# Side-chain chemistry at a DUF3717 binding site

The site considered here, on a DUF3717 domain-containing protein from Burkholderiaceae, mixes nonpolar side chains with acids, arginines and exposed loop backbone. A minibinder must cover hydrophobic surface across helix, strand and loop while accommodating polar groups that are costly to strip of water.

Target sequence: MNDELIERVAAHIARYLERNPAAADTVEGVHAFWIGAQCAQESLDVTQAALEYLLEQGAIMNVPVGNRMLWRAIRQSDRAGP

Starting minibinder: MDIDNYSYDELIDLVRSIFRKFPNEKIEEKVDVAIYLIEFAKKNPEMEDIKEFVKSLVKFIIKYFEENQ

A model of the two together, with the target as the first chain:
Amino acid sequence: MNDELIERVAAHIARYLERNPAAADTVEGVHAFWIGAQCAQESLDVTQAALEYLLEQGAIMNVPVGNRMLWRAIRQSDRAGP
Amino acid sequence: MDIDNYSYDELIDLVRSIFRKFPNEKIEEKVDVAIYLIEFAKKNPEMEDIKEFVKSLVKFIIKYFEENQ
């Protein structure tokens, strides 16, 4: 897996969420609509890796809903805990 | 279209009706996810966060079809 490619896709995701802070979607939706046509030519696995990269950095969060996983921006309430 | 006061059943009917009239390969998975989330929300009313996810996805679907007819 190409680290430079993962970081590039992650930057597109972060930029989309800056412009659309209420957005939430599955990895398929992120792949189709958040990262642009050029990045979407890469496999879905790259998009998944980019999301996981951002999650590890604390830049986004995920929310399990049944058998689906939604990805979204960090909420201010989540930063404050509990 | 203003969906803020639609019931979950009305949202499902709306999304299915739009997709049936305007089938679109690119949005198909998002339609499936939206319907899944609505059905999940009906069974789990205590998950208040999910309502905003549902509204966000349905609004995206409506806008997409309006722009890509």

All structures and binding outcomes here are computed predictions, not measurements. Each round makes substitutions in the parent sequence, meaning the best binder so far, and only an improvement is carried forward. Residues belong to the binder unless assigned to the target.

## The contact face of helices 2 and 3

Round 1 makes p.Glu29Leu in helix 2, where the glutamate lies against the like-charged target Glu28 and forms a salt bridge with target Arg68. Checked in silico, it looks like a downgrade. Leucine still touches target Glu28, but the bridge disappears and Ile27 leaves target Phe33. The bridge probably outweighs the repulsion here.

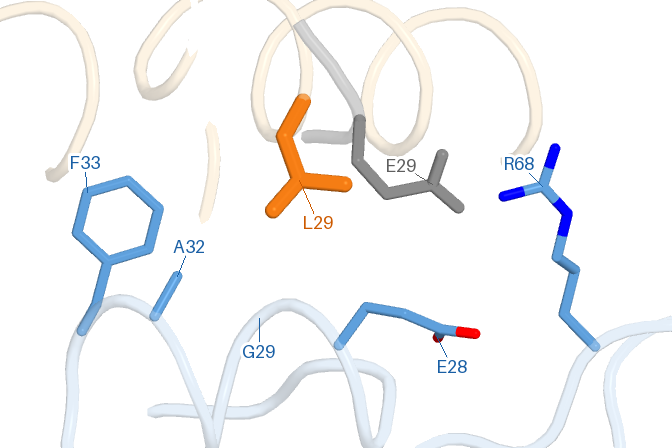
The site of p.Glu29Leu near target Glu28 and Arg68, with the old side chain gray, the new one orange and target residues blue. Only one of the repeated predictions is pictured each time, with dashes for its possible hydrogen bonds; a bond that most other predictions lack is treated as absent in the text.

Round 2 combines p.Lys26Trp, p.Tyr36His and p.Phe53Gly. Lys26 rests on target Ala32 and Phe33, Tyr36 hydrogen-bonds to target Asn67 and touches target Arg68, and Phe53 covers target Ala24, Val63, Leu70 and Arg72. The modelled interaction loses much strength against the parent sequence. No reliable pose emerges; stripping the broadly engaged ring from helix 3 is one plausible cause.

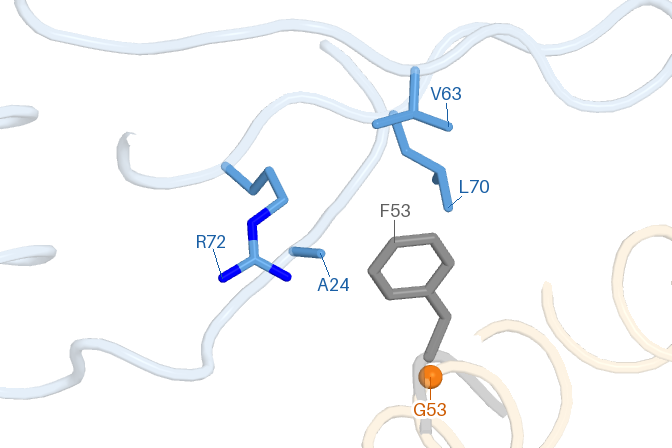
The p.Phe53Gly substitution, overlaid on the parent pose, with target Ala24, Val63, Leu70 and Arg72.

Round 3 pairs p.Tyr36His, at the target Asn67 contact, with p.Phe40Tyr, where phenylalanine lies over target Val65 and Gly66. The predicted outcome is a greatly destabilized complex. The binder cannot be placed with confidence, perhaps because both rings become more polar near a nonpolar strand.

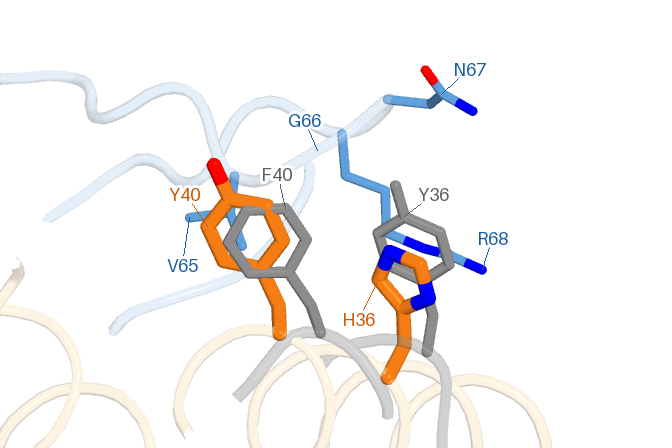
Substitutions p.Tyr36His and p.Phe40Tyr beside target Val65 through Arg68.

Round 4 introduces p.Leu37Lys and p.Asp49Gln. Leu37 sits on target Val65 and Leu70, while Asp49 forms a salt bridge with target Arg75. Scoring suggests far poorer binding. No dependable geometry results, and either burying a charge or neutralizing the acid could be responsible.

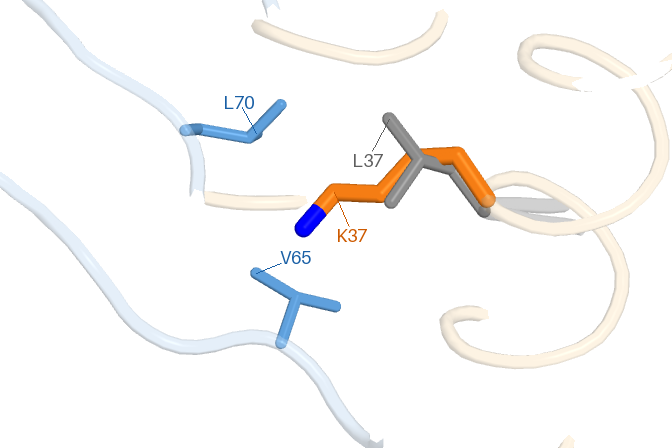
The p.Leu37Lys substitution, overlaid on the parent pose, with target Val65 and Leu70.

Round 5 applies p.Glu29Lys and p.Asp49Trp, replacing the acidic partners of target Arg68 and Arg75. In silico, this looks like a weaker binder. Lys29 finds no steady partner, Trp49 takes over target Val63 from Phe53, Glu52 reaches target Ala22, and Tyr36 loses its packing against target Asn67. The new contacts apparently fail to repay the lost salt bridges.

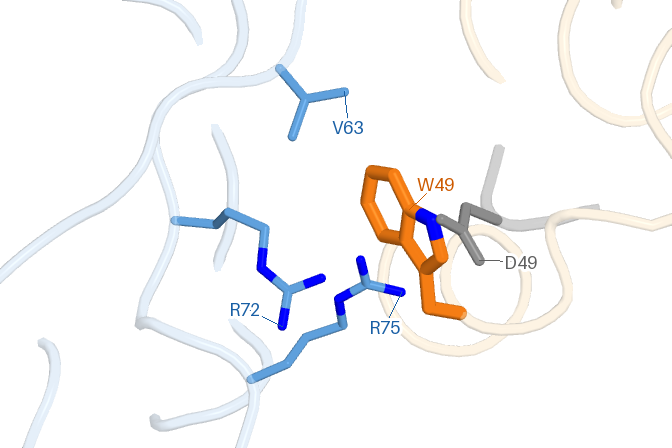
The p.Asp49Trp substitution among target Val63, Arg72 and Arg75.

Round 6 joins p.Lys30Asn, p.Asp49Glu and p.Ser56Phe. Lys30 bridges to target Asp25 and leans on target Phe33, Asp49 pairs with target Arg75, and Ser56 grazes target Ala22 and Ala23. The computed interaction is far weaker than that of the parent sequence. Without a trustworthy pose the cause is uncertain, although asparagine lacks both the charge and the reach of lysine.

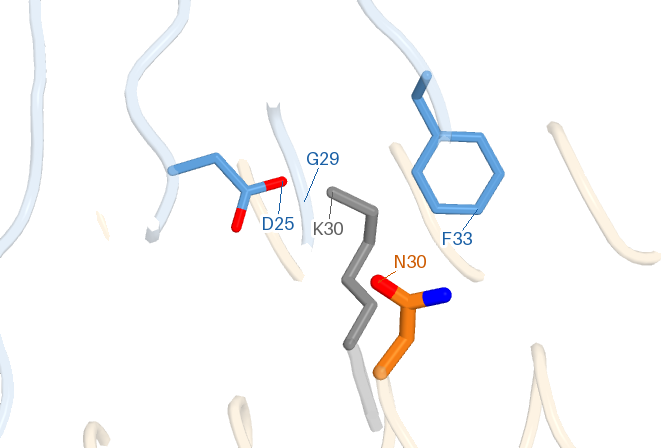
The p.Lys30Asn substitution, overlaid on the parent pose, with target Asp25 and Phe33.

Round 7 couples p.Glu29Leu with p.Lys30Ala, at the residues paired with target Arg68 and Asp25. The complex is predicted to be strongly destabilized, and no pose is convincing. Since p.Glu29Leu alone costs less, losing Lys30 probably adds substantial harm.

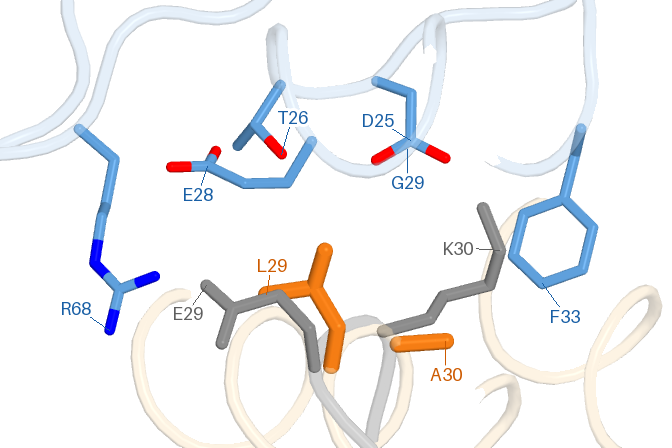
Substitutions p.Lys30Ala and p.Glu29Leu, overlaid on the parent pose, with target Asp25, Glu28, Phe33 and Arg68.

## The alanine loop and the strand surface

Round 8 makes p.Ser56Trp in helix 3, where serine only brushes target Ala22 and Ala23. Scoring suggests better binding, and the variant becomes the parent sequence. Tryptophan lies against both alanines and target Tyr16, so its broad ring probably buries surface that serine cannot reach.

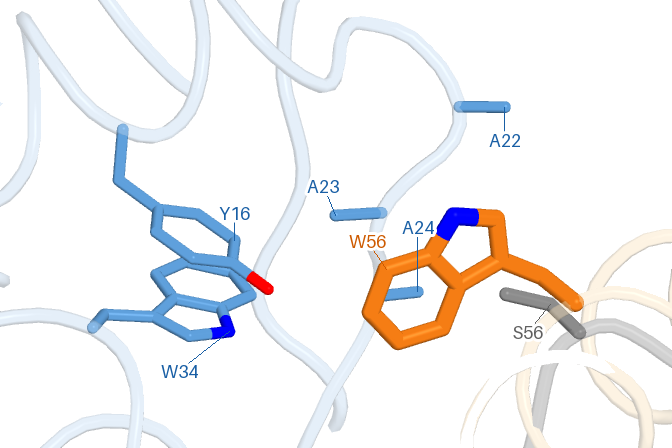
The p.Ser56Trp substitution beside target Tyr16, Ala22 and Ala23.

Round 9 tests p.Met47Ser at a loop residue in glancing contact with target Pro64. The computational check points to a downgrade. Serine makes no lasting contact, and Trp56 loses target Tyr16. The effect may be indirect, as these contacts explain it poorly.

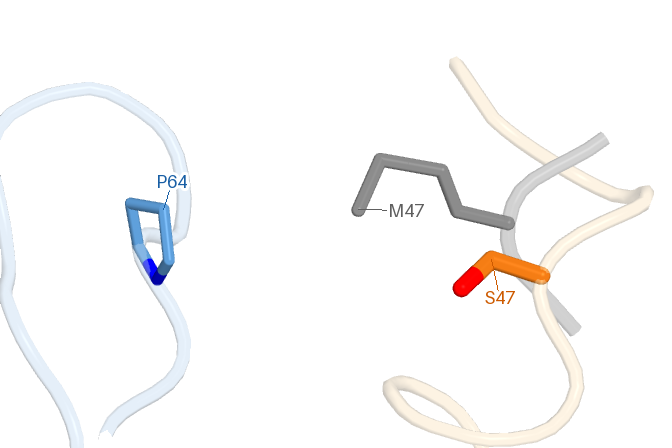
The p.Met47Ser substitution near target Pro64.

Round 10 places p.Phe40Ile at the ring covering target Val65 and Gly66. The modelled interaction loses strength against the parent sequence. Isoleucine retains only the valine contact, suggesting that a flat ring better reaches the glycine backbone.

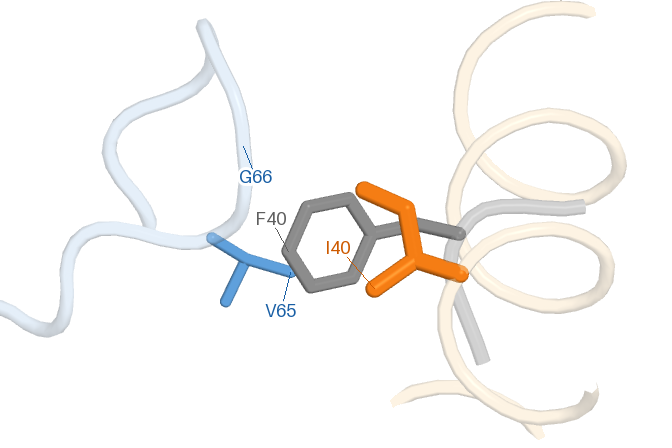
The p.Phe40Ile substitution over target Val65 and Gly66.

Round 11 combines p.Val33Leu and p.Asp49Glu, at residues touching target Thr26 and Arg75, respectively. The predicted outcome is a more stable complex, and both are carried forward. Leu33 adds target Leu70 and Glu49 bridges to target Arg72, while Glu29 loses its bridge to target Arg68 and Trp56 leaves target Tyr16. Longer reach with unchanged chemistry may help at either position.

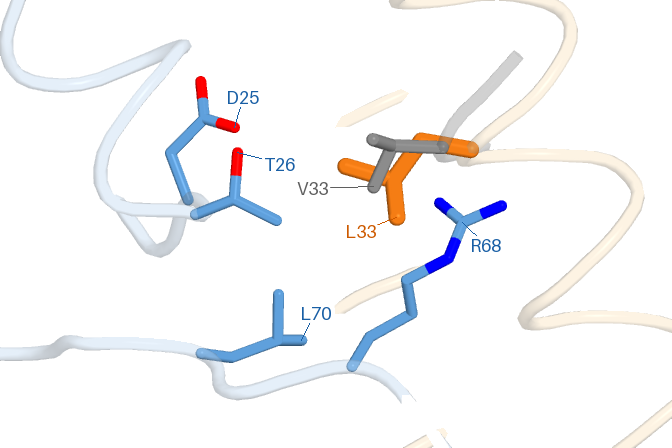
The p.Val33Leu substitution with target Asp25, Thr26, Arg68 and Leu70.

Round 12 introduces p.Lys26Arg, p.Leu37Pro and p.Phe60Ile. Lys26 and Phe60 both meet target Phe33, and Leu37 covers target Val65 and Leu70. Scoring suggests much poorer binding. No credible pose is found; proline may distort helix 2, though its effect is not isolated.

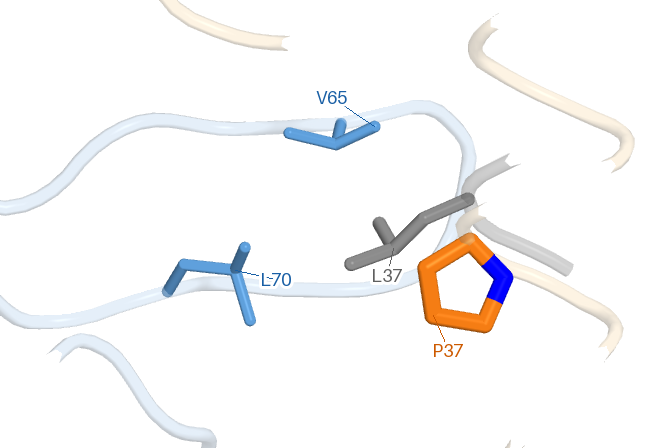
The p.Leu37Pro substitution, overlaid on the parent pose, with target Val65 and Leu70.

## Around the target's Gly66–Asn67 turn

Round 13 makes p.Leu33Val, p.Tyr36Phe and p.Phe40Tyr, where the old residues contact target Thr26 and Leu70, Asn67 and Arg68, and Val65 and Gly66, respectively. In silico, the set looks like a downgrade. Val33 loses target Leu70, Phe36 exchanges target Asn67 for Val65, and Tyr40 keeps the former contacts. Although Ile27 and Trp56 regain target Phe33 and Tyr16, the shorter Val33 or the hydroxyl of Tyr40 may cost more.

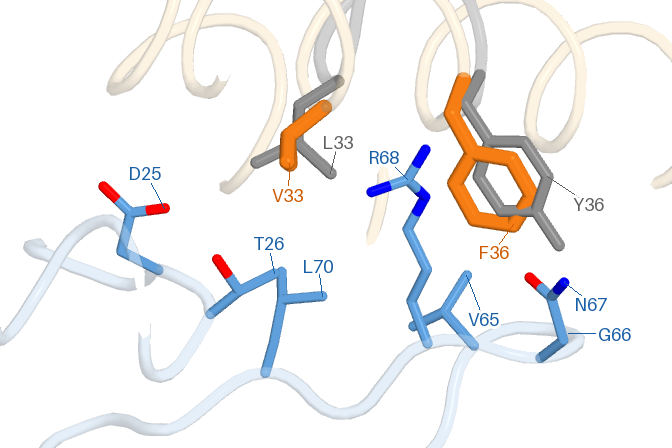
Substitutions p.Tyr36Phe and p.Leu33Val with target Thr26, Val65, Asn67, Arg68 and Leu70.

Round 14 pairs p.Phe40Ile with p.Trp56Met, replacing the rings over target Val65 and Gly66 and over target Ala22 and Ala23. The predicted interaction weakens greatly against the parent sequence. Ile40 misses target Gly66, Met56 shifts to target Ala23 and Ala24, and Leu33 and Tyr36 lose packing against target Leu70 and Asn67. Removing both rings plausibly loosens the wider interface.

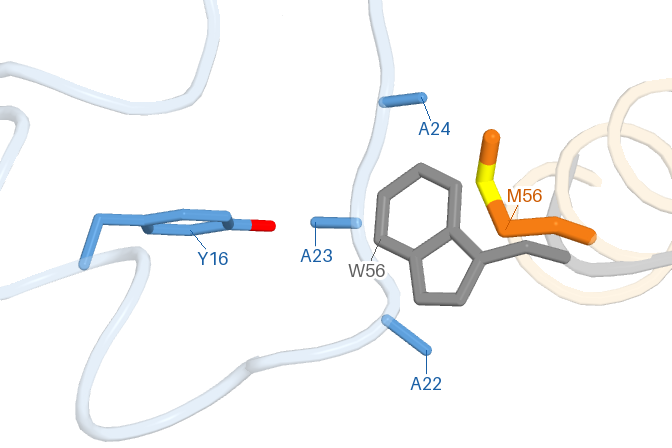
The p.Trp56Met substitution beside target Ala22, Ala23 and Ala24.

Round 15 applies p.Asn24Thr, at a loop position with no regular target partner, and p.Ile50Val, against target Val65. The pair is computed to stabilize the complex and enters the parent sequence. Thr24 remains unengaged, Val50 keeps the contact, and Glu29 no longer sits near target Glu28. Reduced repulsion may contribute, but the contacts offer no clear explanation.

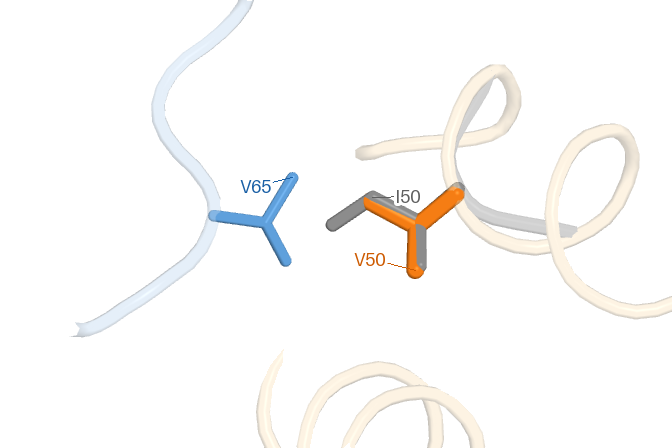
The p.Ile50Val substitution against target Val65.

Round 16 combines p.Tyr36His, at the partner of target Asn67 and Arg68, with p.Ala41Leu, where alanine has no steady target contact. Scoring suggests far poorer binding. His36 keeps only target Arg68, and Leu41 gains nothing. Every variant carrying His36 fares badly, which implicates this small polar ring, although it is never tested alone.

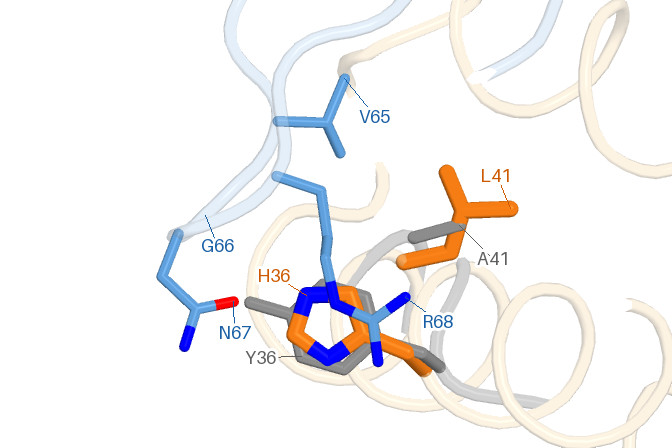
Substitutions p.Tyr36His and p.Ala41Leu with target Val65 through Arg68.

Round 17 joins p.Lys21Arg, off the interface in helix 1, to p.Tyr36Phe, which removes the hydroxyl at the target Asn67 contact. Checked in silico, the result looks about even, and the parent sequence stays. Phe36 lies against target Val65 and Arg68, while Leu33 loses contact with that arginine. Nonpolar packing may offset the missing hydrogen bonds.

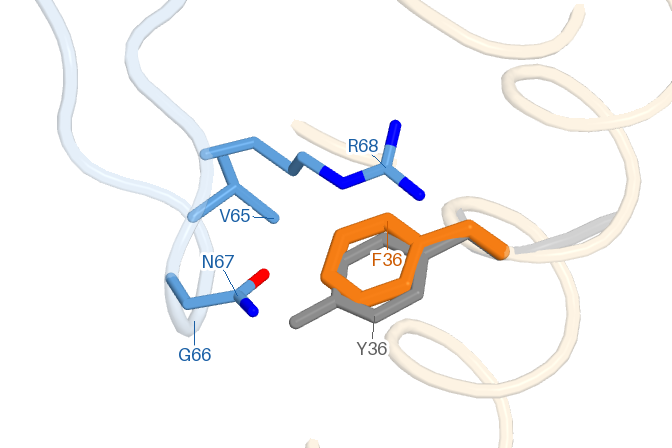
The p.Tyr36Phe substitution beside target Val65, Asn67 and Arg68.

Round 18 brings together p.Glu29Leu, p.Tyr36Phe and p.Leu57Gln. Tyr36 still hydrogen-bonds to target Asn67, whereas Glu29 and Leu57 have no steady target partner. The modelled interaction gains strength over the parent sequence, and all three are kept. Leu29 touches target Glu28, Phe36 meets target Val65 and Arg68, and Gln57 hydrogen-bonds to the backbone of target Ala24. Asp32 now bridges to target Arg68, which Leu33 leaves for target Asp25. The new polar contacts may explain the gain, and unlike in round 1, Glu29 has no bridge to lose.

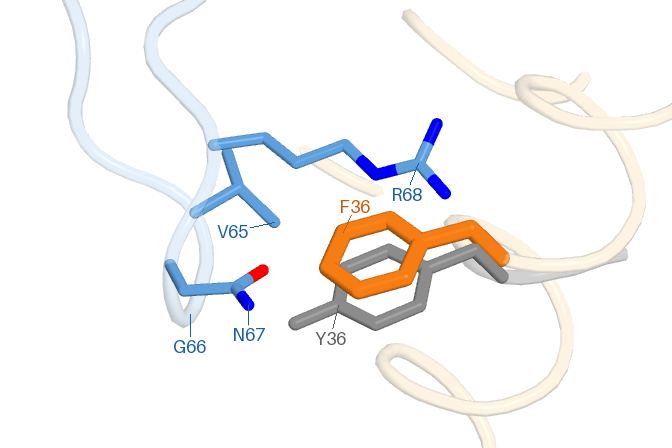
The p.Tyr36Phe substitution with target Val65 through Arg68.

## The assembled interface

The round 18 design is the best overall, with far better predicted binding than the start. It carries p.Asn24Thr, p.Glu29Leu, p.Val33Leu, p.Tyr36Phe, p.Asp49Glu, p.Ile50Val, p.Ser56Trp and p.Leu57Gln.

Final sequence: MDIDNYSYDELIDLVRSIFRKFPTEKIELKVDLAIFLIEFAKKNPEMEEVKEFVKWQVKFIIKYFEENQ

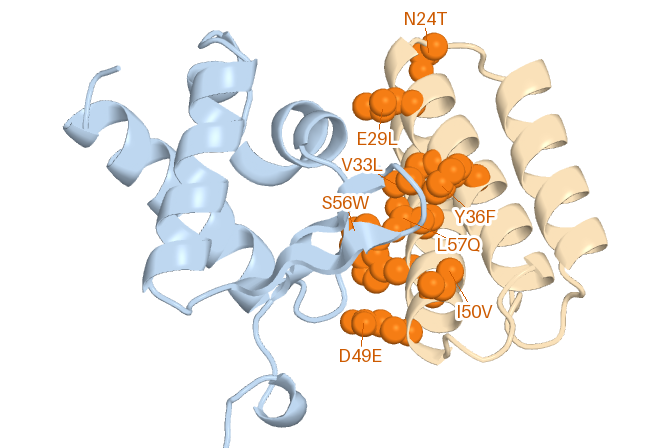
The whole final complex, with the target pale blue, the binder pale orange and side chains that differ from the start as orange spheres.

The predictions favor a nonpolar face over target Val63, Val65 and Leu70, supplied by Phe36, Leu37, Phe40, Val50 and Phe53, with Leu33 alongside and Lys26, Phe60 and Tyr64 around target Phe33. Single substitutions most directly support tryptophan at binder position 56, against the alanine loop, and phenylalanine at 40. They also favor keeping Met47.

Around this face, the favored design answers charge with charge: Lys30 meets target Asp25, Asp32 meets target Arg68, and Glu49 meets target Arg72 and Arg75. Gln57 offers an amide to the loop backbone. Much of this evidence comes from combined substitutions. With that caveat, the predictions argue against histidine at binder position 36, lysine or proline at 37, glycine at 53, short neutral residues at 30, and removing an acid that holds a salt bridge to a target arginine.